Mutating a nanobody against CEMIP

The target was a segment of the protein CEMIP (UniProt Q8WUJ3).

Target sequence: NDFAYIEVDGKKYPSSEDGIQVVVIDGNQGRVVSHTSFRNSILQGIPWQLFNYVATIPDNSIVLMASKGRYVSRGPWTRVLEKLGADRGLKLKEQMAFVGFKGSFRPIWVTLDTEDHKAKIFQVVPIPVVKKKKL

Starting nanobody sequence: QVQLVESGGGLVQPGGSLRLSCAASGFTFSSYDMTWVRQAPGKGPEWIAYIYSGGDTMRDDSTKGRFTISRDNAKNTLYLQMTSLKPEDTALYYCARGLSEWSPFDYRGPGTQVTVSS

This is the structural model for those sequences.
Amino acid sequence: NDFAYIEVDGKKYPSSEDGIQVVVIDGNQGRVVSHTSFRNSILQGIPWQLFNYVATIPDNSIVLMASKGRYVSRGPWTRVLEKLGADRGLKLKEQMAFVGFKGSFRPIWVTLDTEDHKAKIFQVVPIPVVKKKKL
Amino acid sequence: QVQLVESGGGLVQPGGSLRLSCAASGFTFSSYDMTWVRQAPGKGPEWIAYIYSGGDTMRDDSTKGRFTISRDNAKNTLYLQMTSLKPEDTALYYCARGLSEWSPFDYRGPGTQVTVSS
């Protein structure tokens, strides 16, 4: 829980701060288009920056998230996960890993793993191969 | 014109109870998530509880069992039932309308003061 990264097609995107790391992948080409982090202080307060960032993600994007360290496991920011395909009313533990999708439908590969110690997802997405964070 | 008006605050002894109300008007209350937020002097805002338009609530581990959020869509009213109050619960409490979209809230009321003191 003191180290986290997201890996896509062999390239790692390491976490530099506690909180939530977000990697966005273009669903048409499978290319990583952004990597952004949100510190615990943002998630504890009014998480407008997180909501606004996700609102600007283009449709047909694969969205990867991974927690690190002093991650906040509650609050309304988790509604972001629902908008990316997670189950409604979900309960997060100390750590989370998430593979989601911004779009009008929910692909079967949308996945959430949440655990007290370490959350981990390995996933292949149909267009092109997308690989996930390891926490 | 969206309006949210909180009431029910006041001075209460430790261990006491209060029920806060938030009267909503100017929008279709039943279609929106709602939340309670508090802000103590010298601190940033703190989320207390969240209720979806469908009635499900988000759990607050730090206040589990003491604070309960609820809504009455027929009366356009949001509630916060507080029990076993402690001095650290002293704060300005306000309700806010959560969006069904990509924002945690877009309107809030002026708040009602809760003071827990002997």

All structures and outcomes described here were computed predictions, and none was tested experimentally.

Trial 1 made M58->V in the binder's CDR2 and S103->I in its CDR3, with residues numbered sequentially along each chain. The predicted effect on binding was null. Neither the starting design nor this variant could be placed on the target with confidence, so there were no reliable contacts to compare. The starting design remained the running best.

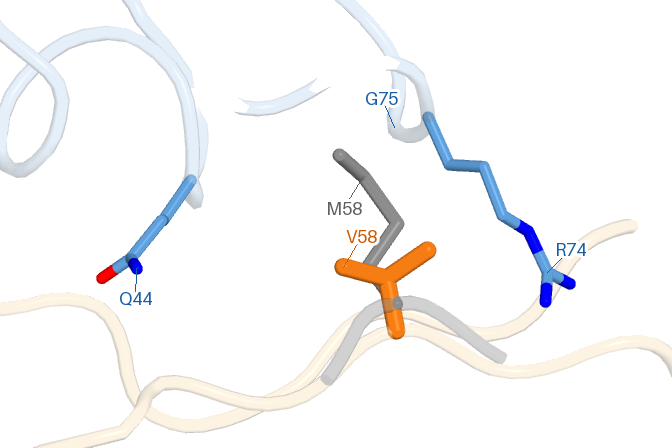
M58->V near target Q44, R74 and G75, with the old binder laid onto the new pose, the old side chain in gray, the new one in orange and the target's residues in blue. Only one of the repeated predictions is pictured each time, with dashes for its possible hydrogen bonds; some don't hold up in repeat predictions, and the text doesn't count them.

Trial 2 combined S31->D in CDR1 with S53->D and G54->S in CDR2, and the computed call was no difference. With extra negative charge in both loops, the binder still had no dependable position on the target, and the mutations were dropped.

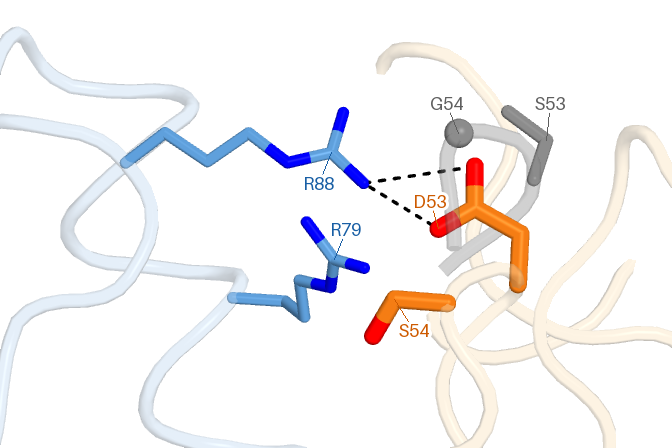
S53->D and G54->S, shown with target R79 and R88.

In trial 3, R59->E in CDR2 and L99->F in CDR3 were predicted to make the nanobody bind better. A credible complex now appeared. Binder F99 lay against target F51, R79 and V80, while binder E59 formed a backbone hydrogen bond with target R74. An aromatic ring plausibly covered this helical patch, including the aliphatic stem of the arginine, better than leucine could. The charge reversal may also have eased the approach to target R74. Neither mutation was tried alone, so they shared the credit, and both entered the running best.

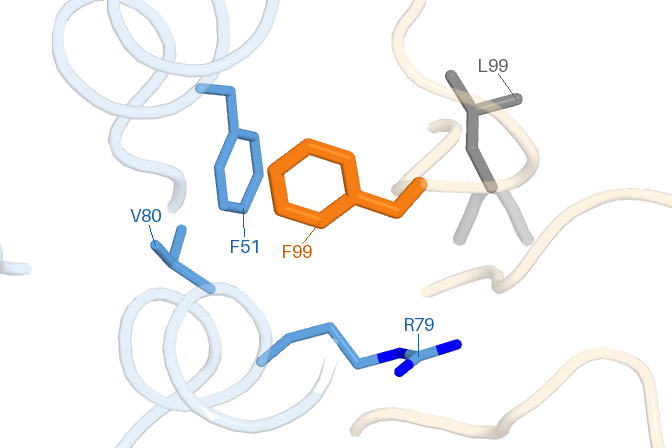
L99->F, shown with target F51, R79 and V80.

Trial 4 applied S53->D and G54->S to CDR2, which reduced predicted binding relative to the running best. Neither original residue had touched the target consistently, yet the variant no longer settled into a credible pose. The contacts did not explain this, and the pair was discarded.

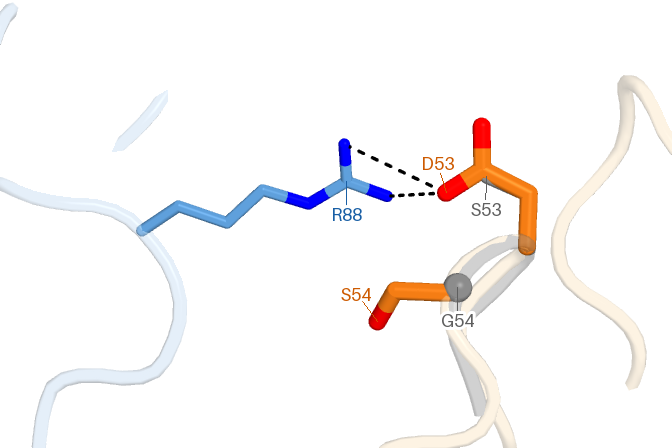
S53->D and G54->S near target R88, with the old binder laid onto the new pose.

Trial 5 made E59->R in CDR2 with G98->D and S103->G in CDR3, and the predicted effect on binding was unfavorable. Of the replaced residues, only E59 had made a steady contact, its backbone hydrogen bond with target R74. Afterward, the whole placement became uncertain. Removing one glycine and adding another could have changed the shape of CDR3, but that could not be separated from the charge reversal. The running best stood.

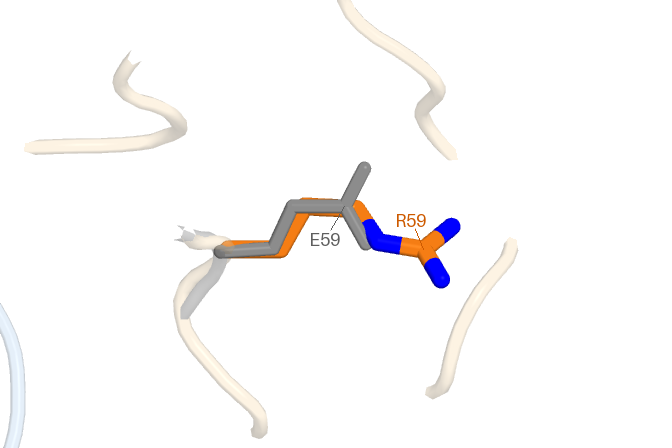
E59->R, with the old binder laid onto the new pose and no target residue close enough to draw.

For trial 6, P104->Y in CDR3, the computed call was no real difference. The proline had grazed target N52 and A55, and the larger tyrosine only brushed N52. Elsewhere, binder D60 and D61 gained salt bridges to target R74 and K91, respectively, while binder E59 lost its hydrogen bond and binder W102 left target V54 and A55. These changes may have offset one another, and the proline stayed.

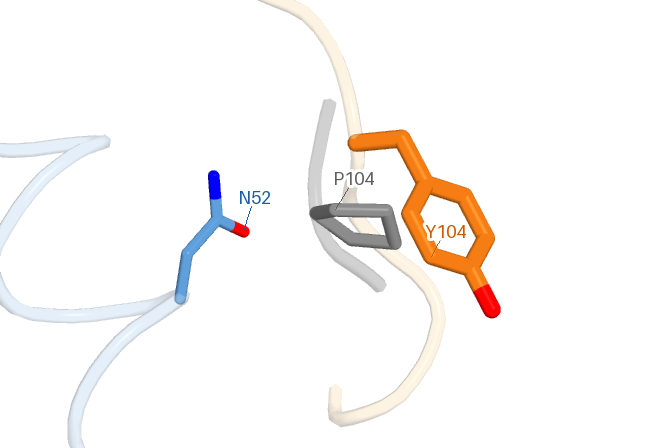
P104->Y near target N52, with the old binder laid onto the new pose.

In trial 7, T35->I in CDR1 made the nanobody bind better in the prediction. The threonine had rested against target I46, whereas the isoleucine met target P76. Isoleucine keeps threonine's branched shape but has no hydroxyl, which probably suited the nonpolar proline ring. Binder F105 also gained contact with target W48 and F51, as binder D106 lost its contact with that tryptophan. The mutation was carried forward.

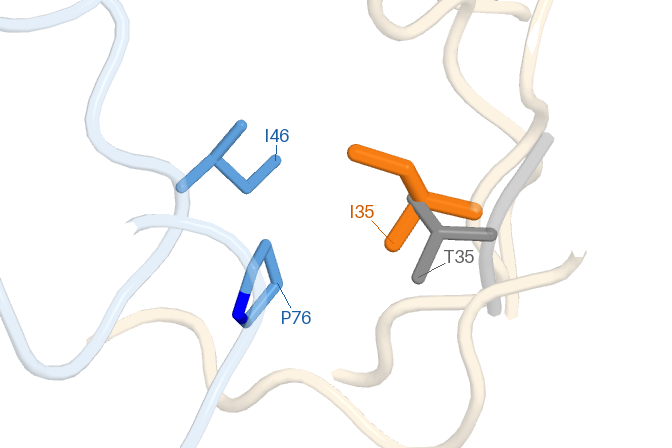
T35->I, shown with target I46 and P76.

Trial 8 made P104->W in CDR3, which did essentially nothing to predicted binding. Where proline had only skimmed target N52, tryptophan spread across target W48, F51, N52 and A55. However, the neighboring binder residue F105 lost its hold on target W48 and F51. The new ring seemed to take over a surface that was already covered, a reminder to check the neighbors of any residue that gains contacts. It was not kept.

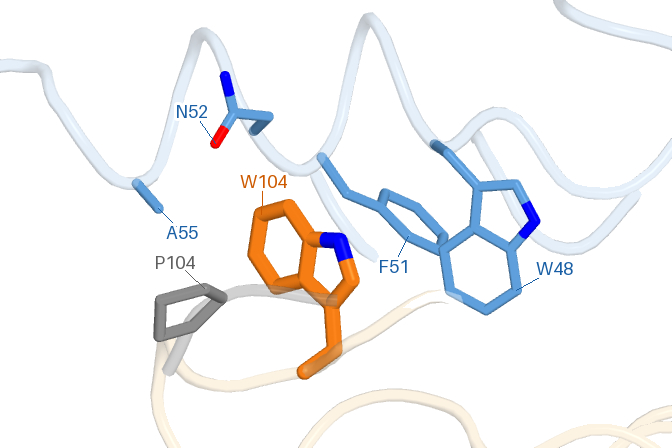
P104->W, shown with target W48, F51, N52 and A55.

Trial 9 paired F99->W with P104->Y in CDR3, and the modelled effect on binding was about null. Binder W99 kept the phenylalanine's contacts with target F51, R79 and K83 but exchanged V80 for A55. Binder Y104 settled against target W48 and F51, and binder F105 again lost them. This looked like another trade between neighbors, and the running best was unchanged.

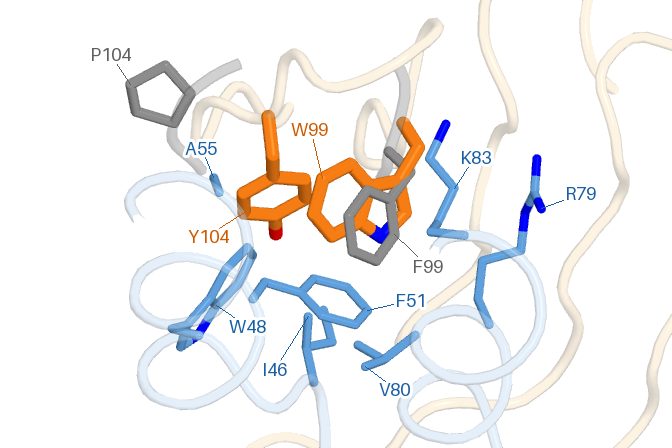
F99->W and P104->Y, shown with target I46, W48, F51, A55, R79, V80 and K83.

For trial 10, G54->S and E59->R in CDR2 with P104->Y in CDR3, the computed call was no appreciable difference. The pose shifted: binder S54 came within light touch of target R88, binder Y104 made a backbone hydrogen bond with target N52, and binder D61 lost its salt bridge to target R74. Binder R59 kept the backbone hydrogen bond that glutamate had made with target R74, suggesting that this bond did not require an acidic side chain. None of the mutations was retained.

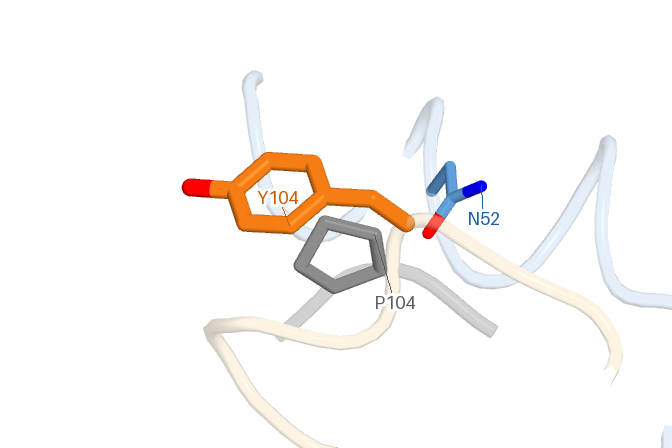
P104->Y beside target N52, with the old binder overlaid on the new pose.

In trial 11, S31->D in CDR1 with F99->W and P104->Y in CDR3 was predicted to make the nanobody bind better. Binder W99 held the earlier contacts with target F51, R79, V80 and K83 and extended to V54 and A55, as its larger ring might allow. Framework residue W47 of the binder gained a hydrogen bond between its backbone and that of target Q44, while binder W102 withdrew from the target. Neither D31 nor Y104 in the binder made a lasting contact.

Only S31->D distinguished this variant from that of trial 9, so it appeared to matter in this combination, although no direct contact showed why. All three mutations entered the running best.

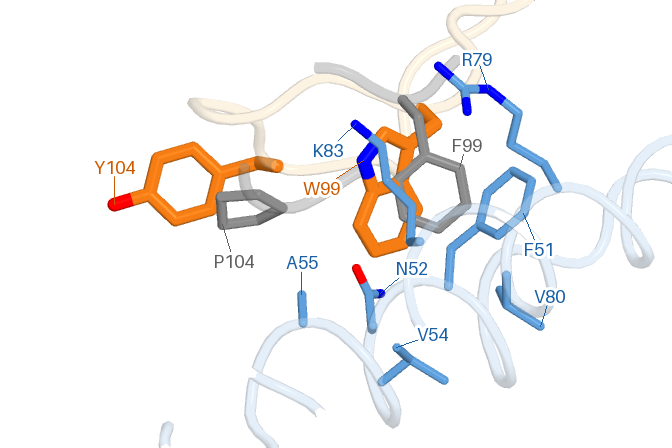
F99->W and P104->Y, shown with target F51, N52, V54, A55, R79, V80 and K83.

Trial 12 made S53->D alone in CDR2, which reduced predicted binding relative to the running best. Neither serine nor aspartate engaged the target steadily. Farther away, binder A96 and F105 lost contact with target W48, and binder W99 lost target A55, although binder Y104 gained target W48 and F51. The cost was therefore probably indirect, and the serine stayed.

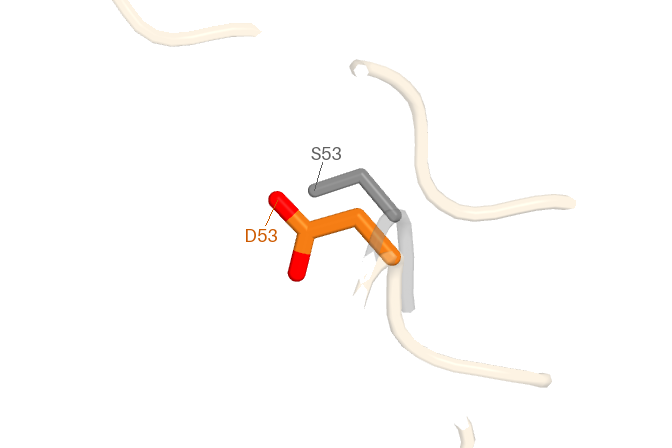
S53->D, with no target residue close enough to draw.

Trial 13 made Y32->H in CDR1, S53->D in CDR2 and W102->K in CDR3, and the predicted effect on binding was close to null. None of these positions had a steady target contact before or after, which may explain why such different side chains were tolerated. The backbone hydrogen bond between binder W47 and target Q44 was lost. The contacts did not show why S53->D was costly alone but tolerated here, and the variant was set aside.

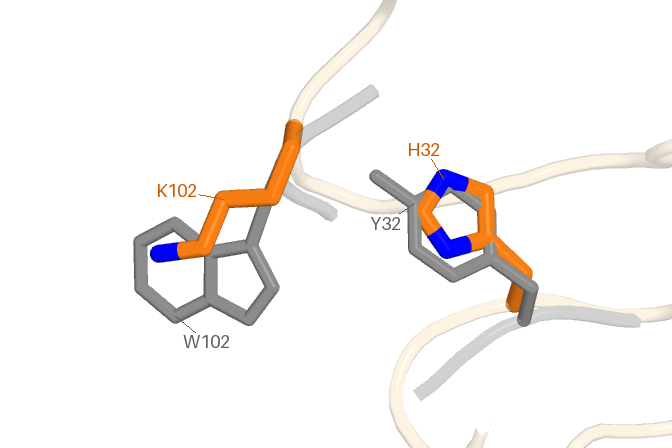
W102->K and Y32->H, with no target residue near enough to be shown.

For trial 14, S53->D in CDR2 with F105->H in CDR3, the computed call was little or no difference. Binder F105 had lain against target W48, F51, N52 and A55, and the smaller, more polar histidine kept none of these contacts. Meanwhile, binder W102 regained target V54, and binder E101 exchanged its salt bridge with target K83 for a backbone hydrogen bond. Such rearrangements may have compensated, though they did not clearly account for the even result. Neither mutation was kept.

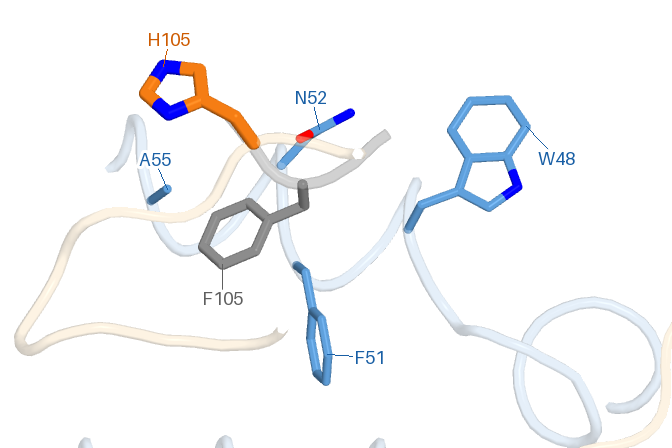
F105->H, shown with target W48, F51, N52 and A55.

In trial 15, Y107->L in CDR3 was predicted to make the nanobody bind better. Leucine, like tyrosine before it, only brushed target W48. The new contact appeared next door, where binder D106 formed a hydrogen bond to target N52. The smaller side chain may have let the loop settle into a position that allowed this bond. The mutation was kept.

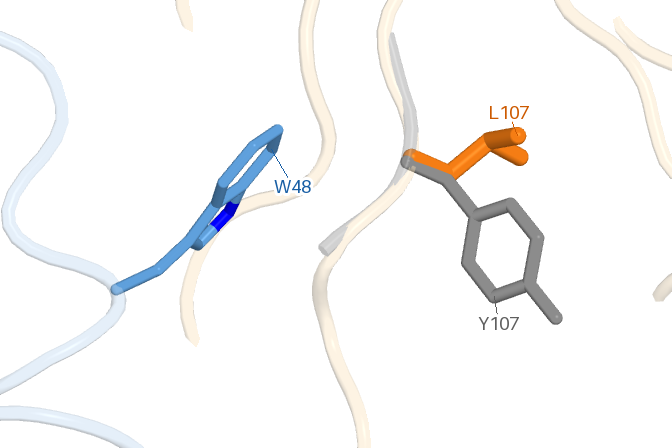
Y107->L, shown with target W48.

The design from trial 15 was the best overall, carrying S31->D, T35->I, R59->E, L99->W, P104->Y and Y107->L relative to the start. Its predicted binding was far better than that of the starting design, and its interface was modelled with moderate confidence.

Final nanobody sequence: QVQLVESGGGLVQPGGSLRLSCAASGFTFSDYDMIWVRQAPGKGPEWIAYIYSGGDTMEDDSTKGRFTISRDNAKNTLYLQMTSLKPEDTALYYCARGWSEWSYFDLRGPGTQVTVSS

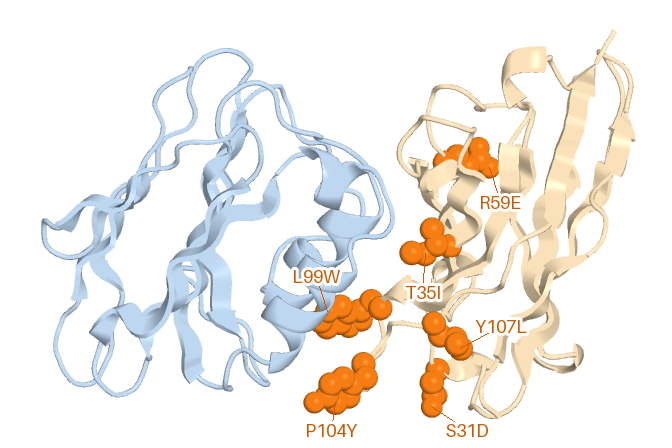
The whole final complex, with the target in pale blue, the binder in pale orange and the side chains that differ from the start as orange spheres.

Against this target, the predictions favored a nonpolar core. A large aromatic at binder position 99 covered the helical patch formed by target F51, V54, A55, R79, V80 and K83. A branched hydrophobic residue at binder position 35 joined binder W47, Y50 and M58 around target P76. Target I46 met binder V37 and A96, while target W48 was surrounded by binder A96, F105, D106 and R108, although the phenylalanine did not appear indispensable. At the edge of that patch, leucine was preferred to tyrosine at binder position 107.

Around the core, the favored design matched basic target residues with acidic side chains: binder D33, D56, D61 and E101 paired with target R79, R88, R74 and K83, respectively. Binder Y52, E59 and D106 added hydrogen bonds to target E82, R74 and N52. Most of these positions were never mutated, so their individual worth remained an inference. The predictions argued against aspartate at binder position 53, which was harmful alone and never part of an improvement, and they gave no reward for simply enlarging position 104 to claim a surface that its neighbor already covered.